# Mutating a minibinder against phosphoglycolate phosphatase

The target is a phosphoglycolate phosphatase from Neisseriaceae. Its binding site combines a strand tryptophan with neighbouring helices and loops that present leucines, polar side chains and exposed backbone.

Target sequence: MKKPYQLLIFDWDGTLADSTAQIVEGVQNAFREHGLNQPTEEDIRQIIGLSLNEAIARLHPGLPARQTEALIDAYRQHYFHRRPPTILFAQAAAALPRLQQHYWLAVATGKSRRGLDLALQETASAHYFLSTRTVDECAAKPQPEMVLSICDELGVAPADALVIGDTTHDLNMAYNARCHAVSVTTGAHAAAQLQTVPHQAMLGGIQDLLRWLNIPNG

Starting binder, 90 residues: MSRRRISDEELRRIMREYEDEFNRELFPRVRRRESLSDLRLLAVDYLAGFRELLSEYYPPDSPEFRRYIRIFSKLLRESEYEFFERVRRR

Predicted structure:
Amino acid sequence: MKKPYQLLIFDWDGTLADSTAQIVEGVQNAFREHGLNQPTEEDIRQIIGLSLNEAIARLHPGLPARQTEALIDAYRQHYFHRRPPTILFAQAAAALPRLQQHYWLAVATGKSRRGLDLALQETASAHYFLSTRTVDECAAKPQPEMVLSICDELGVAPADALVIGDTTHDLNMAYNARCHAVSVTTGAHAAAQLQTVPHQAMLGGIQDLLRWLNIPNG
Amino acid sequence: MSRRRISDEELRRIMREYEDEFNRELFPRVRRRESLSDLRLLAVDYLAGFRELLSEYYPPDSPEFRRYIRIFSKLLRESEYEFFERVRRR
């Protein structure tokens, strides 16, 4: 029997989208272009999934708001004009149609609304998701607002929803919402780091989610 | 403006009327093999309609409002599952 969740809430980058390396490069380029010491890949991976404002505040504490806005603009120019189009992990693309058959699906992301809409267009995946939330509509992870807002819209109690993500920010967001979570090791945070936050399971990728949910193979 | 009062029994009766209308609209679309995405949007449309009605009786941020929305949403999901299973087995 499939697990009795009503709703699956996915993170995007590093969970459904094969995008972690592109994000690291984009952030490093923005810092370099502004004459700032580039954060390490490890430091950047720690903040993937947060809003750009929160991410920069963690990477460079005390940076004036004007310089923070300039870095955000530089990152956005790279994202919208220079990078390759977004792609899904192949195993996520293969799993989404089967997941949709059994659950209502949604997205909670640290991207802006513009960023998520472009990514959904590039991947042709918008039709899977009944509700999406970004940092333009809600407080950033690990705040629970994205989960609670999606749940309210779709009439699902948080206890009947499952968050799927690749960072401790996702897991803490679920905890703060009183929602179950599973992690995937395909994205920004390493398995050892993910294990520091209690959650239901750590999976190798979205392909393993079908088995963990007990979805029939047919 | 103050909200109108309604008994739980009467609200559940209205909820069943909405569910019956949903089922009457859902079944022909399932038989026509409309996409799962389109069928799910029908459920969301009915949920939005019921939310509008319910707001005449309870504030949207109240525990009662959330409870009734969750009950109705579950009814819609159960109807979807039942009809999708019928079509897949034929």
């Amino acid at each position: 029997m499939k697990k009795p969740y009503q709703l699956l809430i996915f993170d995007w980058d590093g969970t459904l989208a094969d995008s972690t390396a592109q994000i690291v490069e984009g952030v490093q380029n923005a810092f370099r272009e502004h004459g700032l010491n580039q954060p390490t890949e490890e430091d950047i991976r720690q903040i993937i999934g947060l809003s750009l404002n929160e991410a920069i505040a963690r990477l460079h504490p005390g940076l004036p708001a004007r310089q923070t806005e300039a870095l955000i603009d530089a990152y956005r120019q790279h994202y919208f004009h220079r990078r390759p189009p977004t792609i899904l992990f192949a195993q996520a693309a293969a799993a989404l149609p089967r997941l949709q058959q059994h659950y209502w699906l949604a997205v909670a992301t640290g991207k802006s609304r513009r960023g998520l809409d472009l990514a959904l267009q590039e991947t042709a995946s918008a039709h899977y998701f009944l509700s999406t939330r970004t940092v333009d509509e809600c407080a950033a992870k690990p705040q629970p607002e994205m989960v609670l807002s999606i749940c309210d819209e779709l009439g699902v109690a948080p206890a009947d929803a499952l968050v799927i993500g690749d960072t401790t920010h996702d897991l803490n967001m679920a905890y703060n919402a009183r929602c179950h979570a599973v992690s995937v090791t395909t994205g920004a945070h390493a398995a050892a780091q993910l294990q520091t936050v209690p959650h239901q399971a750590m999976l190798g990728g979205i392909q393993d989610l079908l088995r963990w949910l007990n979805i029939p193979n047919g | 403006m103050s909200r109108r009062r309604i008994s739980d029994e009467e609200l559940r009766r209205i909820m069943r009327e909405y569910e019956d209308e949903f089922n009457r609209e859902l079944f022909p679309r399932v038989r026509r093999r409309e996409s799962l995405s389109d069928l799910r949007l029908l459920a969301v449309d009915y949920l939005a309609g019921f939310r509008e009605l319910l707001s005449e009786y309870y504030p949207p941020d109240s525990p009662e409002f959330r409870r009734y929305i969750r009950i109705f949403s579950k009814l819609l999901r159960e109807s979807e599952y039942e009809f999708f299973e019928r079509v897949r087995r034929r």

Helix 2 of the binder runs from target Q100 and H127, across W104 and L130, to D152–L154. Helix 3 meets target Q6, W104 and the stretch from D152 to A157. Every structure and binding outcome here is computed, not measured. Each design is made from the parent, meaning the best design so far.

## 1. L36Y and R40Y

Binder L36 rests against target Q100 and Q101. Binder R40 hydrogen-bonds to the backbone of target Q100 and Y103 and lies against W104 and L130. Here L36Y with R40Y sharply lowers predicted binding. No reliable complex emerges. Two added rings may crowd this patch, though their effects cannot be separated. The starting design remains the parent.

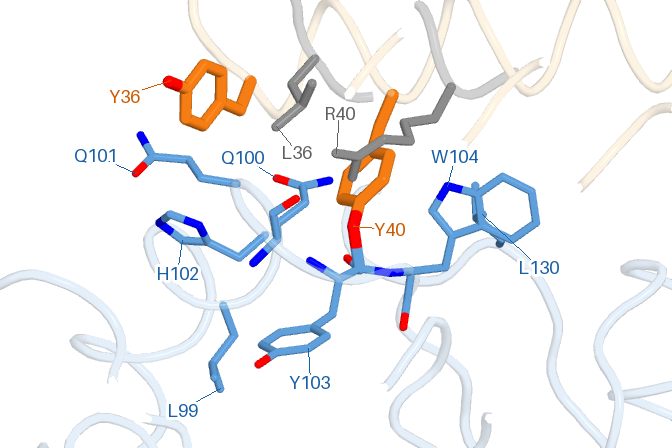
R40Y and L36Y near target Q100, Q101 and W104, with old side chains gray, new ones orange and target residues blue. Only one of the repeated predictions is pictured each time, with dashes for its possible hydrogen bonds; the text goes by what most predictions agree on, which may be fewer bonds.

## 2. R40N

This mutation alone shortens the binder arginine that spans target Q100, Y103, W104 and L130. Relative to the parent, R40N is predicted to be highly detrimental to binding. The binder has no dependable placement, suggesting that in this parent asparagine cannot replace the arginine's reach and packing. R40 stays.

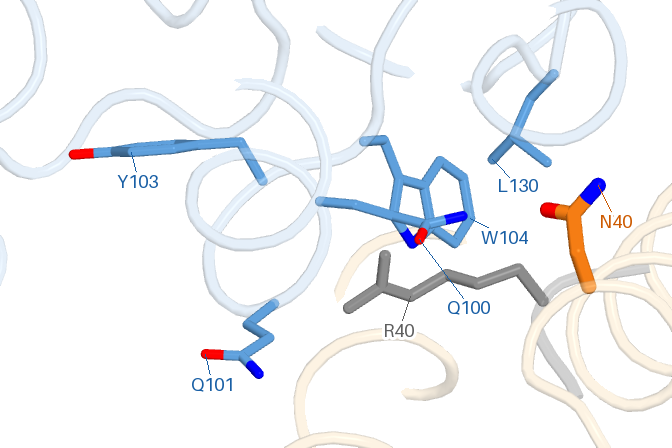
R40N overlaid on the parent's pose, beside target Q100, Y103, W104 and L130.

## 3. S37A and R40T

Binder S37 hydrogen-bonds to target Q100 and the H127 backbone, one turn from where binder R40 meets target W104. In the model, S37A with R40T strongly disfavors complex formation. The bound arrangement is uncertain. Removing hydrogen-bonding groups from neighbouring turns may loosen helix 2, and both mutations are dropped.

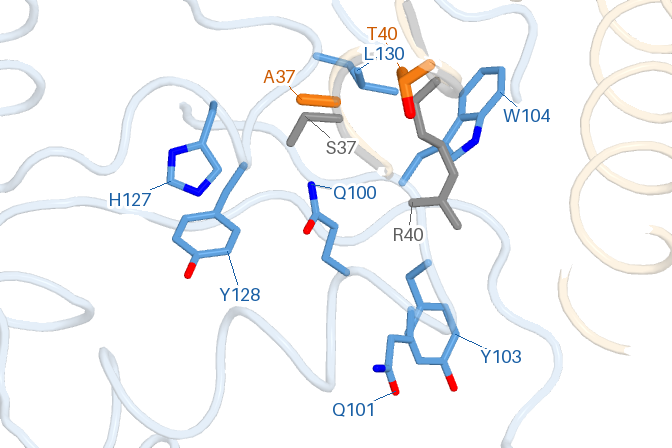
R40T and S37A overlaid on the parent's pose, near target Q100, W104 and H127.

## 4. S37A, A43H and L47F

Along binder helix 2, S37 bonds to target Q100 and H127, A43 touches target W104, and L47 meets target L154. Introduce S37A, A43H and L47F and what you get is a steep decline in predicted binding. No convincing pose forms. The missing hydroxyl or either larger side chain could be responsible. The parent stands.

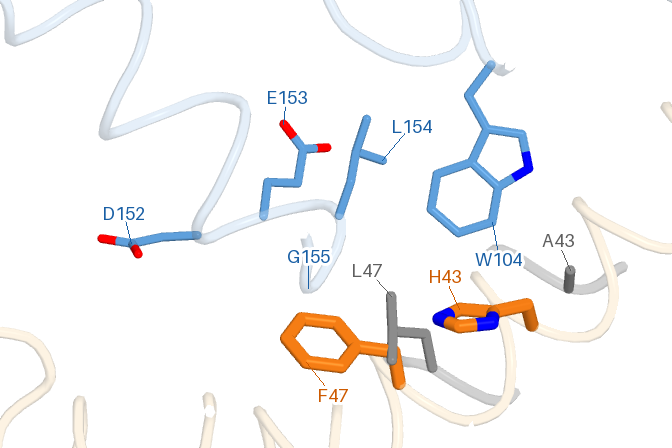
L47F and A43H with target W104 and D152–G155.

## 5. I69Q

Binder I69, on helix 3, only grazes target D152 and G155. For the I69Q variant, we'd expect binding to be stronger than the parent's. The glutamine hydrogen-bonds to the D152 backbone and settles against G155. Its amide probably suits this exposed backbone better than a hydrocarbon does.

Elsewhere, binder R40 trades its backbone bond with target Y103 for one with Q101, and binder R51 loses its bond to the target E153 backbone. I69Q is carried forward.

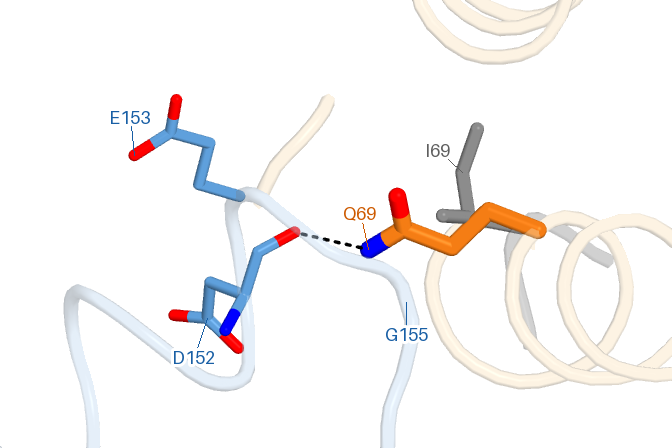
I69Q beside target D152, E153 and G155.

## 6. Y81F

Binder Y81, on helix 3, has no consistent contact with the target. With Y81F assessed, the binder is predicted to perform like the parent. The phenylalanine finds no lasting partner either, so the hydroxyl appears to contribute little here. The mutation is not kept.

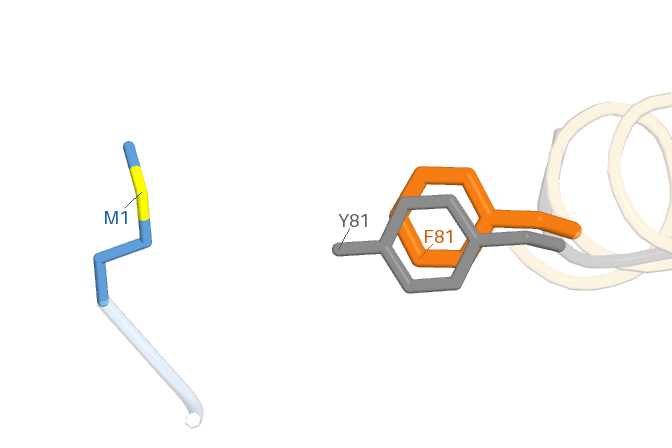
Y81F shown with target M1.

## 7. L41D

Binder L41, on helix 2, lightly brushes target L130. Here L41D keeps predicted binding steady. The aspartate is equally peripheral, which may be why its charge is tolerated. Binder L47 gains contact with target W104 and binder S73 bonds to the target G155 backbone, possibly offsetting binder Q69's loss of its contacts. The parent retains L41.

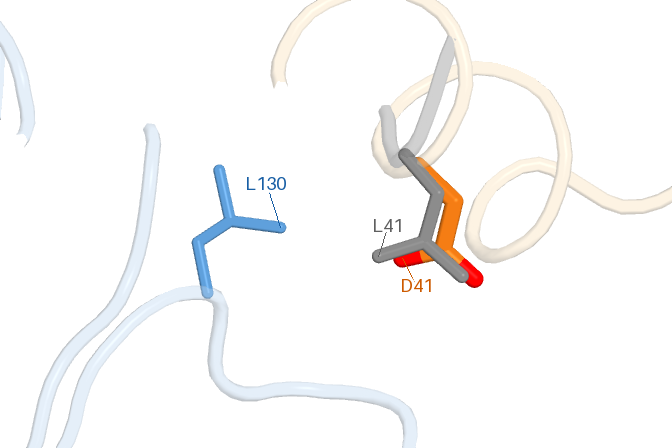
L41D next to target L130.

## 8. V44W and K74H

Binder V44 sits against target L130, while binder K74 scarcely reaches target Q6. Relative to the parent, V44W with K74H is expected to be very detrimental to binding. The model cannot place the binder confidently. Tryptophan may be too large for the middle of the helix 2 contact face, but K74H is not ruled out. Neither is kept.

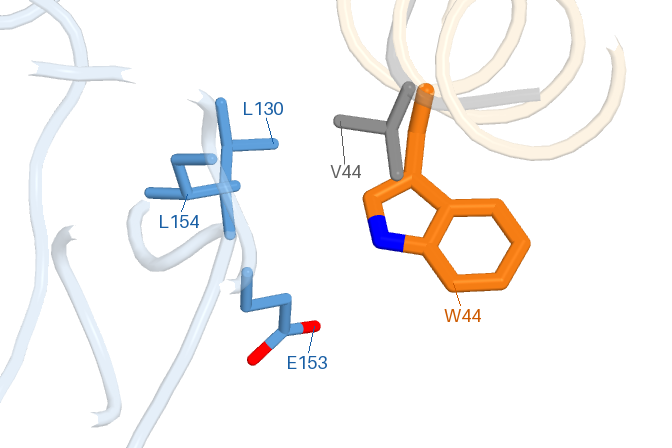
V44W overlaid on the parent's pose, by target L130, E153 and L154.

## 9. L36Y, R40M and L47R

Binder L36 contacts target Q100 and Q101, binder R40 bonds to their backbone, and binder L47 leans on target L154. The three mutations are predicted to strongly disfavor complex formation. No trustworthy structure results. Methionine cannot donate those hydrogen bonds, arginine brings charge to a leucine contact and tyrosine adds bulk, so any of them could contribute. The parent is unchanged.

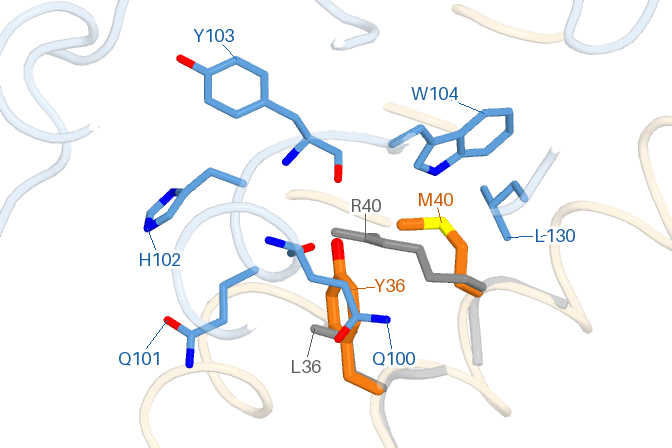
R40M and L36Y overlaid on the parent's pose, near target Q100, Q101 and W104.

## 10. S73N

Binder S73, on helix 3, hydrogen-bonds to the target L154 backbone and touches G155. Introduce S73N and what you get is a decline in computed binding. Asparagine keeps both interactions. Binder R77 shifts its hydrogen bond from the side chain of target Q6 to its backbone, and binder R40 and L47 add contacts with target Y103 and W104, respectively. These changes do not clearly explain the decline. S73 stays.

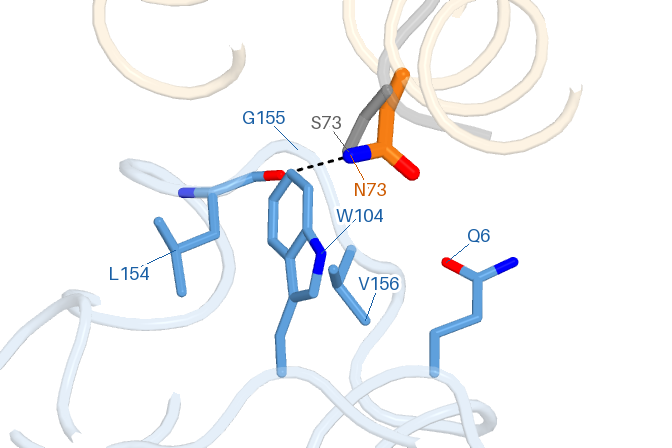
S73N among target Q6, W104, L154 and G155.

## 11. L36V and L41H

Binder L36 lies against target Q100 and Q101, and binder L41 makes only glancing contact with target L130. For the variant with L36V and L41H, we'd expect binding to be stronger than the parent's. Valine preserves the contacts at 36, while histidine packs against L130 and hydrogen-bonds to the target H127 backbone.

Binder S37 adds a bond to the H127 side chain, binder V44 and L47 pick up target L154 and W104, respectively, and binder E80 loses its bond to W104. A ring that both packs and hydrogen-bonds plausibly helps at 41, but neither mutation is tested alone. Both enter the parent.

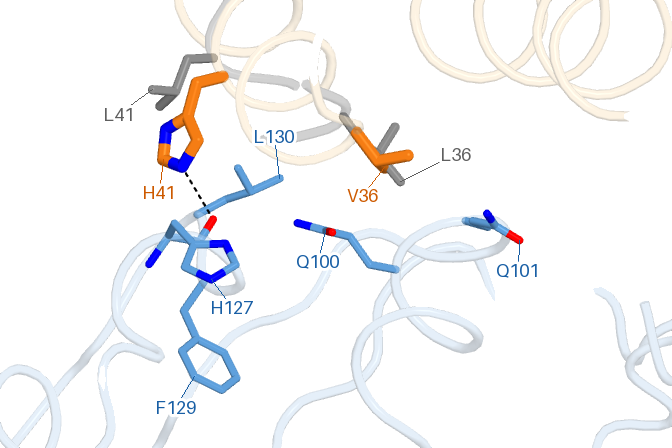
L36V and L41H with target Q100, Q101, H127 and L130.

## 12. R40L, R51Y and K74Q

Binder R40 bonds to the backbone of target Q100 and Q101. Binder R51 holds target D152 through a salt bridge and a backbone hydrogen bond, and binder K74 skims target Q6. With R40L, R51Y and K74Q assessed, the binder is predicted to fall far short of the parent. Its position is unresolved, perhaps because helix 2 gives up polar anchors at both ends of the site. All three are discarded.

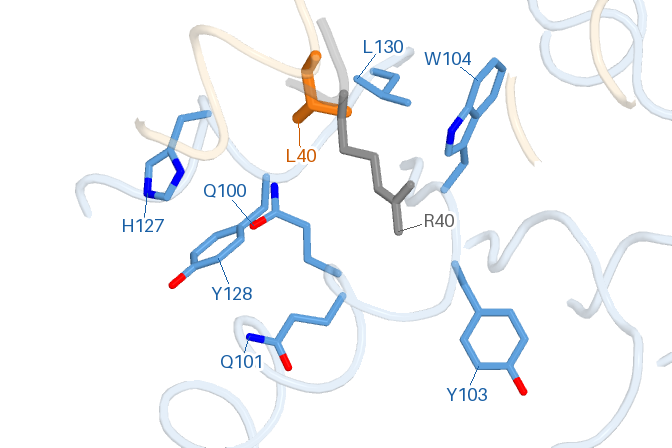
R40L overlaid on the parent's pose, facing target Q100, Q101, W104 and L130.

## 13. R51M

This mutation replaces only the helix 2 arginine that pairs with target D152. Here R51M greatly lowers predicted binding. Methionine loses both the salt bridge and the backbone bond, and merely brushes target E153. Binder V44 loses target W104, while binder R77 swaps its bond to target Q6 for the H102 backbone and approaches the like-charged target K2. A long hydrogen-bond donor at 51 seems to help hold the interface in register. R51 stays.

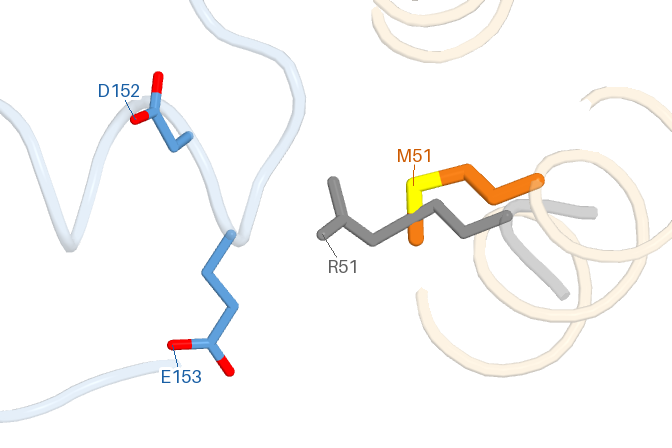
R51M beside target D152 and E153.

## 14. S37Y, R40L and Q69N

Binder S37 bonds to target Q100 and H127, binder R40 to the backbone of target Q100 and Q101, and binder Q69 to that of target D152. In the model, this combination heavily disfavors complex formation. No well-defined complex appears. Crowding at 37, lost hydrogen bonding at 40 and shorter reach at 69 are all possible causes. The parent stands.

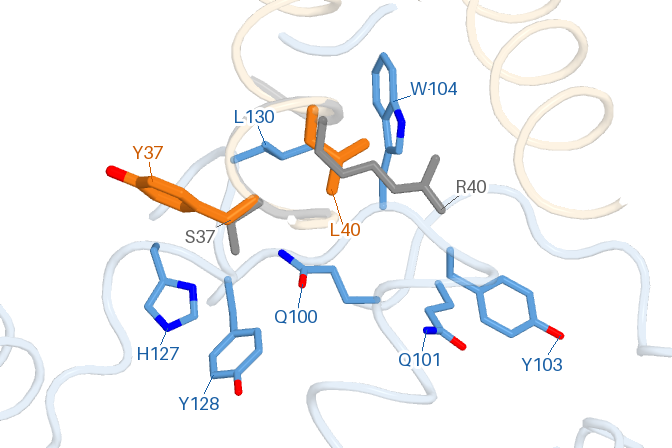
S37Y and R40L overlaid on the parent's pose, near target Q100, W104 and H127.

## 15. R66A and E80M

In this parent, binder R66 and E80, both on helix 3, make only marginal contact with target D152 and W104, respectively. Relative to the parent, R66A with E80M is predicted to be detrimental to binding. Neither replacement engages the target consistently, although binder Q69 gains a bond to the target E153 backbone. Losing positive charge near D152, or the light contact with W104, may matter. Neither mutation is kept.

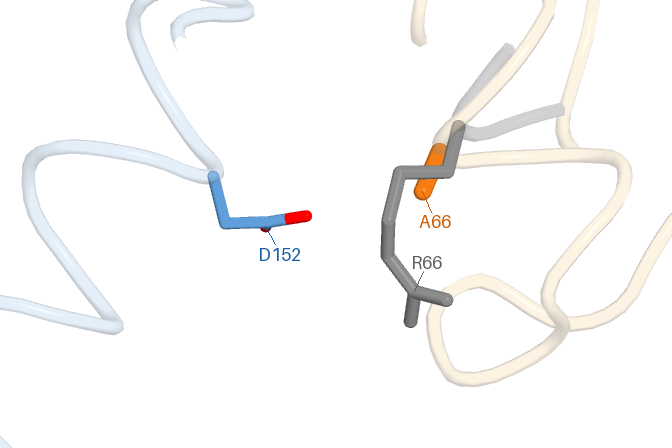
R66A shown with target D152.

## 16. R40N, E80L and Y81F

Binder R40 bonds to the backbone of target Q100 and Q101 and covers W104 and L130. Binder E80 just reaches W104, and binder Y81 now rests on target K2. Introduce R40N, E80L and Y81F and what you get is an improvement in predicted binding.

Binder N40 keeps the packing and the Q100 backbone bond, and hydrogen-bonds directly to W104. Binder L80 packs against W104, and F81 lies across target Q101–W104. Elsewhere, binder F84 meets target Q101, the binder S37 backbone bonds to target Q100, and binder R66 takes over the salt bridge to target D152 from R51. Binder L47 loses W104.

In earlier parents, R40N alone is very damaging and Y81F alone is neutral. The shorter residue at 40 may let a more hydrophobic helix 3 close around W104, though the inherited mutations could also matter. All three are kept.

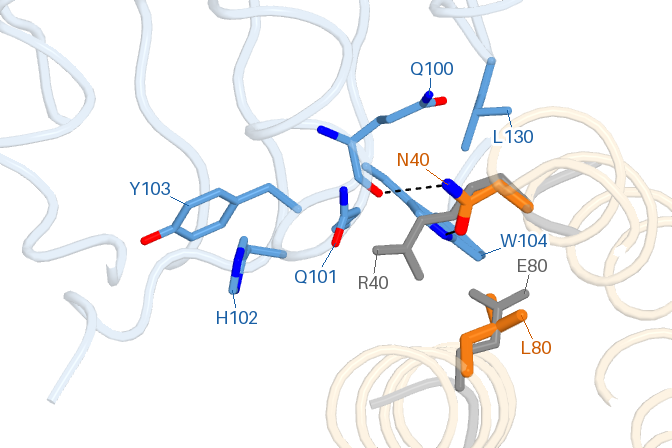
R40N and E80L among target Q100–W104 and L130.

## What the predictions favor

Design 16 is the best overall, with predicted binding far better than the starting design's and a confidently modelled interface. It carries L36V, R40N, L41H, I69Q, E80L and Y81F.

Final sequence: MSRRRISDEELRRIMREYEDEFNRELFPRVRRRESVSDLNHLAVDYLAGFRELLSEYYPPDSPEFRRYQRIFSKLLRESLFEFFERVRRR

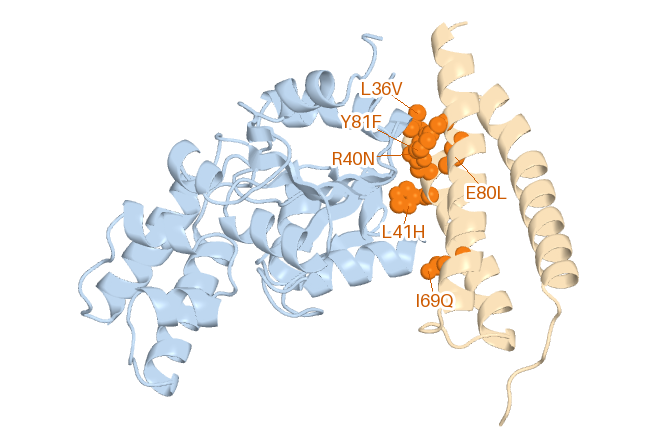
The whole final complex, with the target pale blue, the binder pale orange and side chains that differ from the start as orange spheres.

The predictions favor a hydrophobic centre over target W104, L130 and L154. The binder supplies it with compact A43 and V44, aliphatic L47 and L80, and aromatic F81, while V36 and F84 pack at the edge by target Q101.

Around that centre, they favor hydrogen bonds, many to the target's backbone. Binder S37, N40 and H41 serve the side bearing target Q100 and H127. Binder R51, Q69 and a small S73 engage target D152 and L154, with binder R66 offering a positive charge to D152 and binder R77 bonding to target Q6. Position 40 appears to need a side chain that both packs and donates a hydrogen bond: arginine, or asparagine in the design that also has L80 and F81.

The clearest mutations to avoid are R51M, S73N and R40N on its own. Designs with larger rings at 36, 37, 43, 44 or 47 also fare poorly, as does R66A with E80M, but that evidence comes only from combined mutations.